A nanobody against a DUF6968 domain-containing protein

The target, from Phenylobacterium, possibly one domain of a longer protein: MIILERTFNSDGGDSILLEVSKPEPDEADFRCSFRLIRPDGVREGYAMGVDSLQALLLALQKAHINLLAYRRDSGRQVQWLEMQDLGLPLPPYVTASDFDALPD

The starting binder, a nanobody of 125 residues: QVQLVESGGGSVQAGGSLRLSCAASGNTSSLHYMGWFRQGPGKEREGVASIMTEFDVTYYTDSVKGRFTISQDNAKNTIYLQMNSLKPEDTAMYFCAGLPKSIGGSPREERYVYWGRGTQVTVSS

In silico complex, binder last:
């Protein structure tokens, strides 16, 4: 059951859709699944938390990091409301600029 | 404190494959990245591949893209490097390294704090 979504703009009028599903019990923890529907295909992921809130927050962080990695690796534009800031959370030890360039 | 132990090195002919393993022990939940570095004869150490362990996000240096794959088994606190289509140029000592959350940031070599002893990979033509 999808509970949250966001659309991001890409090159050539393309878009990327983030869909986040309701966190569900999974054994002793909670699982929150998400999909990134990209021009080149669907990327699925999930995060586990000790409760439904932690699972949701970690899924949003993971989706954000996956979008940043996709932008880095594909070279495609990924923006929200024409901003580079995608309006999603990150862990305190990660910044969006960590994905701008990695020297060998 | 984190300890890293590599295994799986050896000799192989060009075109062959090897799989390296790196087992982490100690305070492994403190890690942000784990990665593989290599140092060939007479060369500077260089990054090969890295994985952001919490989020399963990877990065590869250009010379190994499509040939090498980094992966992890979280239950064993172990990362792997699957090396396919090996070339003589891949001959090097391969090091496993760990980058703690307290440092954070991108997986640049100077940010890695924990280092294994290395495992030798030799690719003959």
């Amino acid at each position: 059951m999808i509970i949250l979504e966001r659309t991001f703009n890409s090159d050539g009028g393309d878009s990327i859709l983030l869909e986040v599903s309701k966190p569900e019990p999974d054994e002793a923890d909670f699982r929150c699944s998400f999909r990134l529907i990209r021009p080149d295909g669907v990327r699925e992921g999930y995060a586990m938390g000790v409760d439904s809130l932690q699972a949701l927050l970690l899924a949003l962080q993971k989706a954000h990091i996956n979008l940043l990695a996709y932008r880095r690796d594909s070279g495609r534009q990924v923006q929200w409301l024409e901003m580079q800031d995608l309006g999603l959370p990150l862990p305190p030890y990660v910044t969006a600029s960590d994905f701008d360039a990695l020297p060998d | 404190q984190v300890q890293l132990v590599e295994s799986g090195g050896g000799s192989v002919q060009a075109g062959g494959s090897l799989r390296l393993s790196c087992a982490a022990s100690g305070n492994t939940s403190s890690l942000h990245y784990m990665g593989w570095f290599r140092q060939g004869p007479g060369k500077e150490r260089e990054g090969v591949a890295s994985i952001m362990t919490e989020f399963d996000v990877t990065y590869y240096t250009d010379s190994v893209k499509g040939r090498f794959t980094i992966s992890q088994d979280n239950a064993k606190n172990t990362i792997y490097l699957q090396m396919n289509s090996l070339k003589p140029e891949d001959t090097a000592m391969y090091f496993c390294a760990g980058l703690p959350k307290s440092i954070g940031g991108s997986p640049r070599e100077e940010r890695y704090v924990y280092w294994g002893r290395g495992t030798q990979v030799t690719v003959s033509s």

Residues are numbered sequentially along each chain, not by an antibody scheme. The site combines helical residues of the target, including K62, I65, R72, D98 and F99, with loop residues such as P91, Y93 and L102. The binder's CDR2 lies against the helical surface around target I65, while all three CDRs reach target Y93. Every structure and outcome here is computed, and none has been measured in an experiment.

Trial 1 makes two mutations in the starting binder, the first incumbent: V57S in CDR2 and K101W in CDR3. The valine packs against target I65, and the lysine against target Y93. With this pair, the binder is expected to bind much less tightly. No reliable pose emerges. Serine may offer too little nonpolar surface, or tryptophan may crowd the tyrosine, but the two effects cannot be separated.

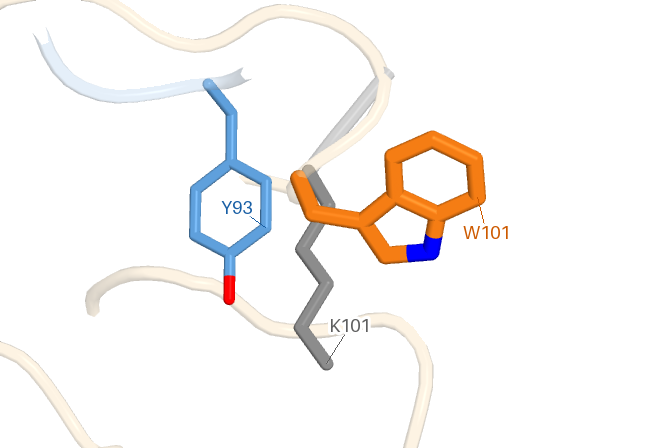
K101W beside target Y93, with the variant laid onto the earlier design's pose, the old side chain in gray, the new one in orange and the target in blue. The close-ups each come from a single predicted structure, whose polar contacts are dashed; the text follows the consensus of the predictions, so the two can differ.

Trial 2 is F55S in CDR2, where the phenylalanine rests against target Q61, K62, I65 and P91. Applied to the incumbent, it is predicted to disfavor binding strongly. The variant finds no convincing placement. The ring bridges a helix and a loop of the target, and a small polar side chain probably leaves that space unfilled.

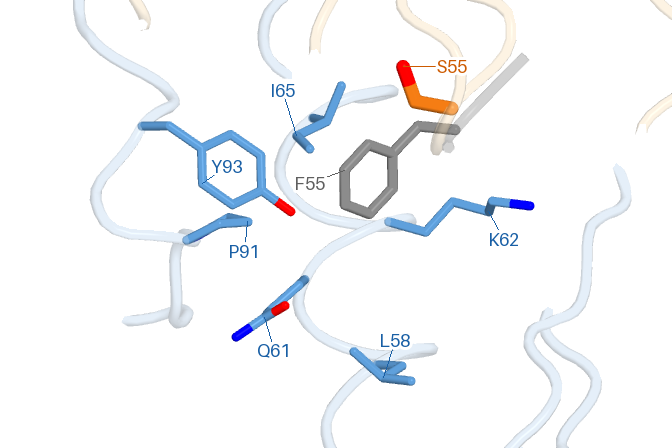
F55S among target L58, Q61, K62, I65, P91 and Y93.

Trial 3 is G105D in CDR3, at a glycine whose backbone hydrogen-bonds to the backbone of target Y93. If this mutation were made, binding would be severely compromised, according to the prediction. Again the pose is uncertain. Glycine permits backbone angles and close approaches that other residues resist, and a side chain here may disturb either. The added charge may also be unwelcome near target D98.

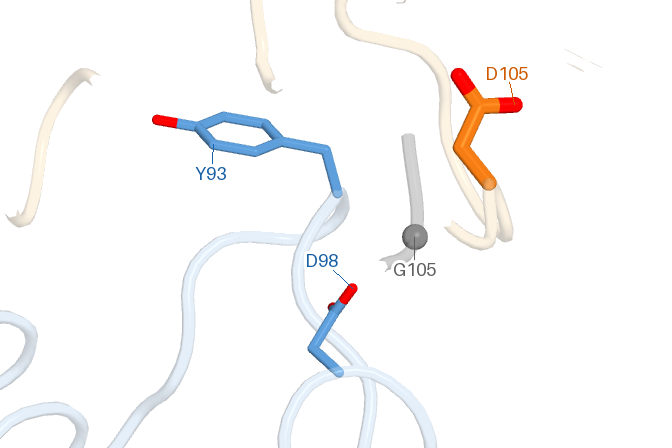
G105D with target Y93 and D98.

Trial 4 is H32R in CDR1, where the histidine lies against target Y93. The predicted result is a large regression from the incumbent, with no dependable pose to inspect. Arginine can stack on aromatic rings, but its length and charge may be hard to accommodate in this spot.

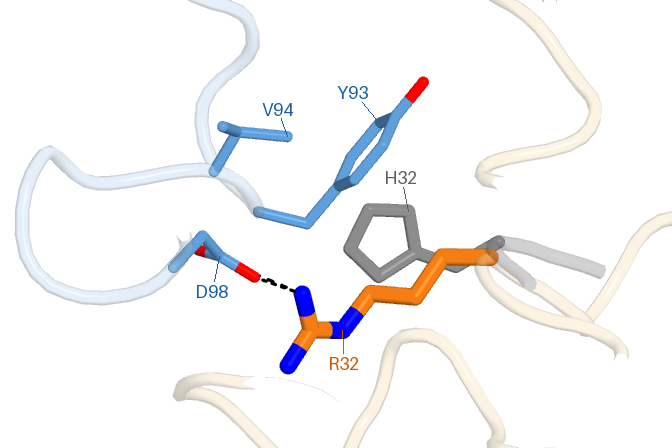
H32R near target Y93, V94 and D98.

Trial 5 combines T53P in CDR2 with E109I in CDR3. Neither original residue has a steady contact with the target. With both mutations, the binder is expected to bind more tightly, and this variant becomes the incumbent. Binder I109 makes a backbone hydrogen bond with target D104. Binder P53 stays off the target, but nearby D56 gains a backbone hydrogen bond with target R43, and binder V57 now meets target N66. Proline may steady CDR2, and removing a glutamate may ease the approach to the acidic end of the target, though neither mutation can be credited alone.

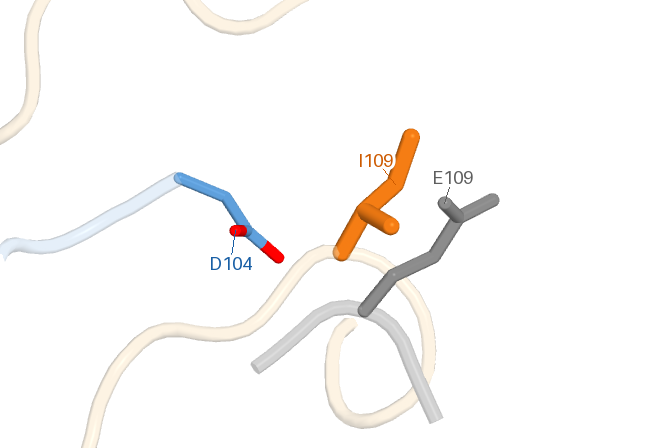
E109I beside target D104.

Trial 6 pairs G104F with S106K, both in CDR3. The glycine only grazes target Y93, and the serine sits against target D98. Together they are predicted to disfavor binding strongly. The phenylalanine does pack on Y93 and the lysine on D98, but no salt bridge appears. Binder G105 loses its backbone bond to target Y93, and binder F55 loses touch with target Q61. The added bulk seems to displace the loop, despite pairings that look attractive on paper.

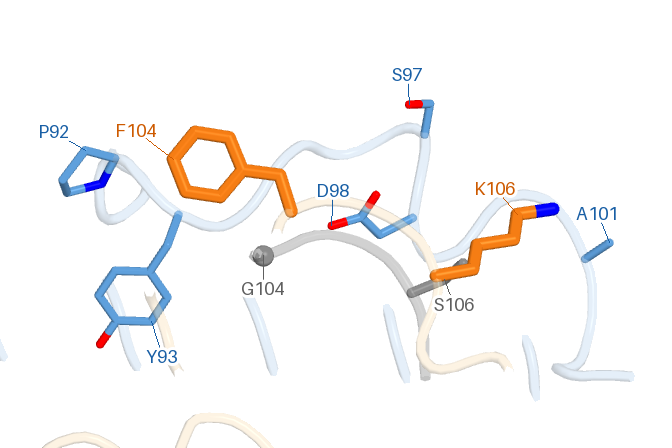
S106K and G104F with target P92, Y93, S97, D98 and A101.

Trial 7 is P53L, at the CDR2 proline that has no steady target contact. The model suggests that binding would be compromised. Leucine makes no steady contact either. The links from binder D56 to target R43, binder V57 to target N66 and binder Y59 to target P103 disappear, although binder P107 gains contact with target L102. Two of those losses reverse gains that arrived with the proline, suggesting that its ring helps by shaping CDR2.

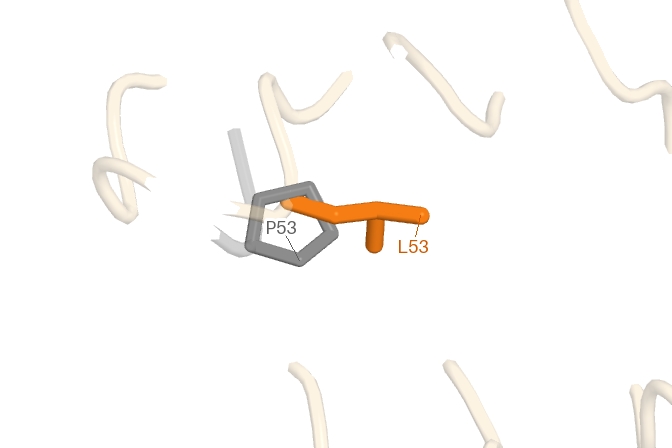
P53L, with no target residue close enough to be drawn.

Trial 8 combines D56E in CDR2 with S106D in CDR3. The aspartate has a backbone hydrogen bond with target R43, and the serine touches target D98. The pair is a predicted improvement on the incumbent and is carried forward. Binder E56 keeps the R43 bond and also packs against target K62, forming a salt bridge with it. Binder F55 adds a backbone hydrogen bond with target N66, and binder Y59 contacts target R72. Glutamate's extra methylene plausibly brings the charge within reach of the lysine. Binder D106 still touches target D98, now with like charges close together, so it may be tolerated more than helpful.

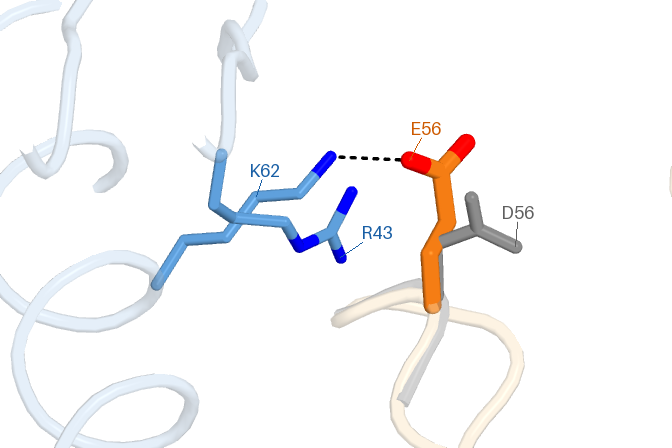
D56E with target R43 and K62.

Trial 9 is G104A, at the CDR3 glycine that brushes target Y93. With this mutation, the binder is expected to bind less tightly. Alanine has no steady target contact. Binder G105 loses its backbone bond to Y93, and binder T58 and Y59 both part from target R72, while binder P107 gains a backbone bond to target D104. Since both alanine and phenylalanine at this position accompany a setback, the loop may need glycine's conformational freedom.

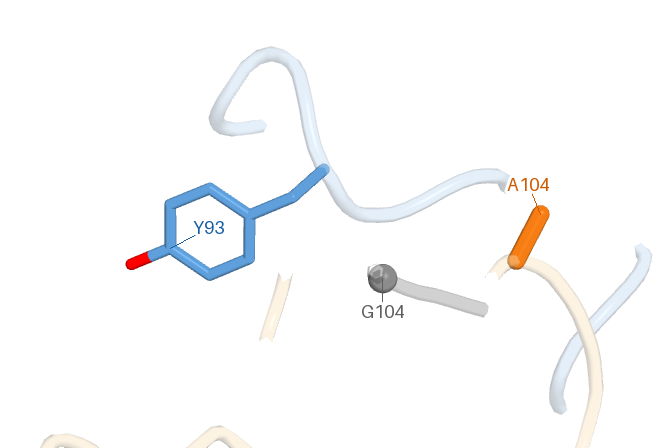
G104A beside target Y93.

Trial 10 is H32L, replacing the CDR1 histidine that packs against target Y93. It is predicted to favor binding, and the variant becomes the incumbent. Leucine keeps that contact, and binder F55 now joins it on Y93. Binder Y59 moves from target R72 to D73, and binder P107 bonds to the backbone of target D104. The backbone bonds from binder T58 to target R72 and from binder G105 to target Y93 are lost, as in trial 9, so those losses alone cannot decide the outcome. A compact nonpolar side chain probably suits the tyrosine's surroundings better than histidine or arginine does.

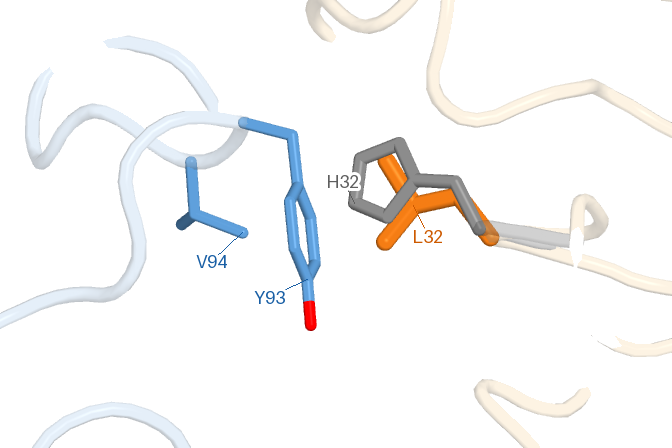
H32L with target Y93 and V94.

Trial 11 makes F55L in CDR2 and G105N in CDR3. The phenylalanine packs against target K62, I65 and Y93 and has a backbone hydrogen bond with N66, while the glycine lightly touches target D98. If both were made, the computed binding would be badly compromised. The binder adopts a different pose, with its L55 against target K62, I65 and P91 and its N105 against target P92. Either mutation could be responsible, since each position has already fared poorly when changed alone.

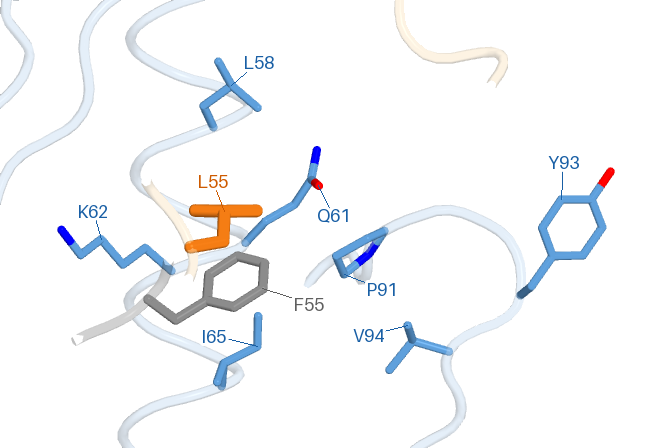
F55L among target L58, Q61, K62, I65, P91, Y93 and V94.

Trial 12 combines E56D and Y59F in CDR2. The glutamate holds the salt bridge to target K62 and the backbone bond with R43, and the tyrosine lies against target D73, L102 and P103. The prediction is a large regression from the incumbent. Aspartate retains the R43 bond but loses K62, and phenylalanine retains L102 and P103 but loses D73. Binder P107 and I109 each give up a contact with target D104, which bonds instead to the backbone of framework residue G47. The shorter acid and the missing hydroxyl probably each remove a polar anchor.

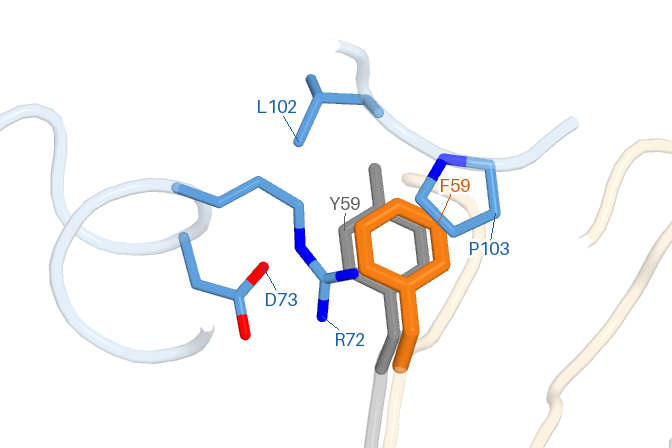
Y59F with target R72, D73, L102 and P103.

Trial 13 pairs S50N with V57P in CDR2. The serine scarcely reaches target P103, and the valine packs against target N66 and A69. With these mutations, the binder is expected to bind less tightly. Asparagine remains marginal, and proline keeps only A69. Binder E56 trades its backbone bond with target R43 for a salt bridge, binder Y59 leaves target D73, and binder G47 replaces P107 as the backbone partner of target D104. Proline may distort this stretch of CDR2, though the asparagine could contribute.

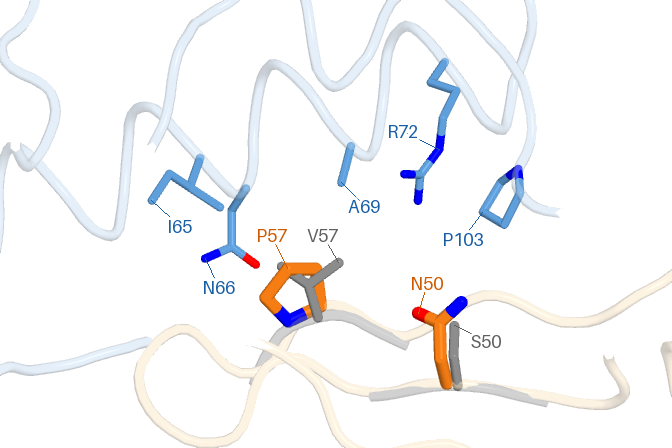
V57P and S50N with target I65, N66, A69, R72 and P103.

Trial 14 combines Y59F in CDR2 with R108F in CDR3. The tyrosine contacts target D73, L102 and P103, while the arginine only skims target D104. The pair is predicted to disfavor binding. Binder F59 again lacks the D73 contact. Binder F108 packs against target A101 and D104, but binder D106 leaves target D98 and binder P107 loses its backbone bond to D104. The new aromatic packing apparently does not repay these losses.

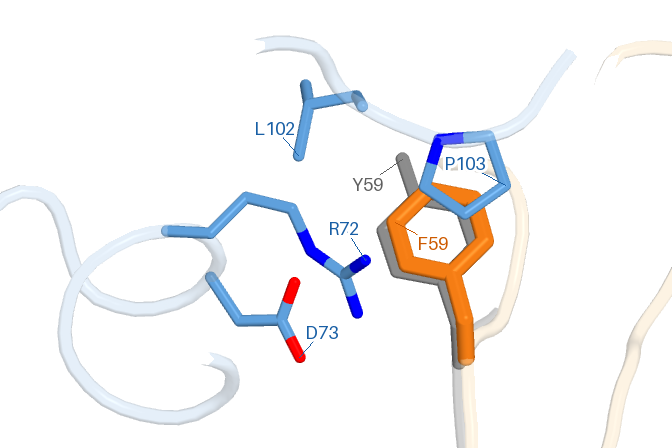
Y59F beside target R72, D73, L102 and P103.

Trial 15 is R108G alone, at the CDR3 arginine with that faint contact to target D104. Binding would be compromised, the model indicates. Glycine touches D104 just as faintly, but binder D106 loses target D98, and binder P107 and I109 lose a backbone bond and a packing contact, respectively, with D104. The D106 and P107 contacts also vanish in the variant carrying phenylalanine here, so arginine may support the loop's shape or offset the surrounding negative charge.

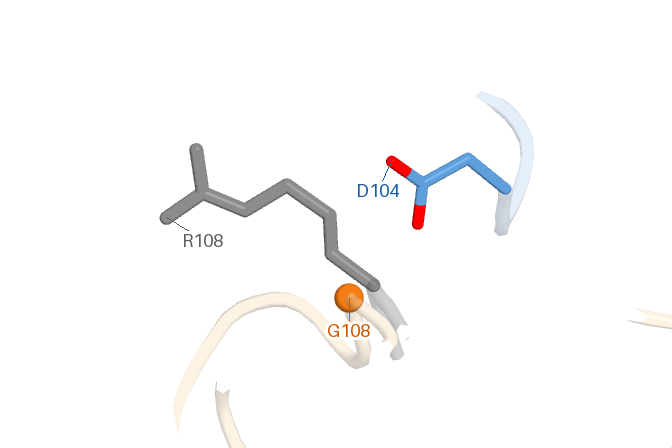
R108G beside target D104.

Trial 16 makes E56D and V57D in CDR2. The glutamate engages target R43 and K62, and the valine rests on target N66 and A69. The result is predicted to fall far below the incumbent, and no trustworthy pose is found. Shortening the acid probably forfeits the salt bridge, as in trial 12, while the second aspartate would put a charge where valine packs against the helix.

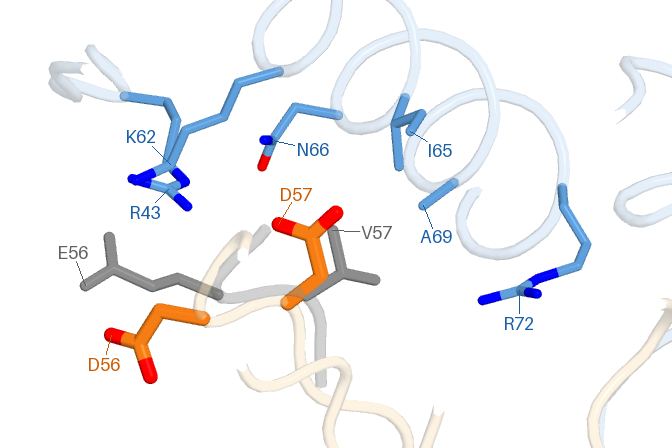
V57D and E56D, with the variant laid onto the earlier design's pose, near target R43, K62, I65, N66, A69 and R72.

The best design overall is the incumbent from trial 10, carrying H32L, T53P, D56E, S106D and E109I. It has a confidently modelled interface and is predicted to bind far better than the starting binder.

Its sequence: QVQLVESGGGSVQAGGSLRLSCAASGNTSSLLYMGWFRQGPGKEREGVASIMPEFEVTYYTDSVKGRFTISQDNAKNTIYLQMNSLKPEDTAMYFCAGLPKSIGGDPRIERYVYWGRGTQVTVSS

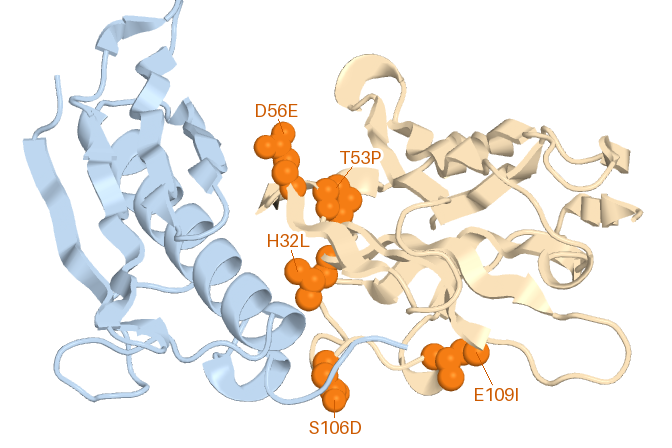
The whole final complex, with the target in pale blue, the binder in pale orange and the side chains that differ from the start as orange spheres.

For this target, the predictions favor a binder that surrounds target Y93 and covers the helix around target I65. At Y93, binder L32 supplies compact nonpolar packing, K101 lies alongside and E54 provides a hydrogen bond. Binder F55 spans Y93 and the helix, and its aromatic ring is best retained. Binder M52 covers target I65 and F99, although it goes untested. The favored CDR2 also has proline at 53, an acid at 56 long enough to reach target K62, valine at 57 against target N66 and A69, and tyrosine at 59 reaching target D73, L102 and P103. The evidence at 56, 57 and 59 comes only from paired mutations.

In CDR3, the predictions favor glycines at 104 and 105 and arginine at 108, with P107 and I109 making backbone hydrogen bonds to target D104. They disfavor a smaller residue at binder position 55, arginine at 32, side chains on the two glycines, and variants that shorten the acid at 56 or place a polar residue or proline at 57. Residues that hardly touch the target still deserve care, because they appear to position the ones that do.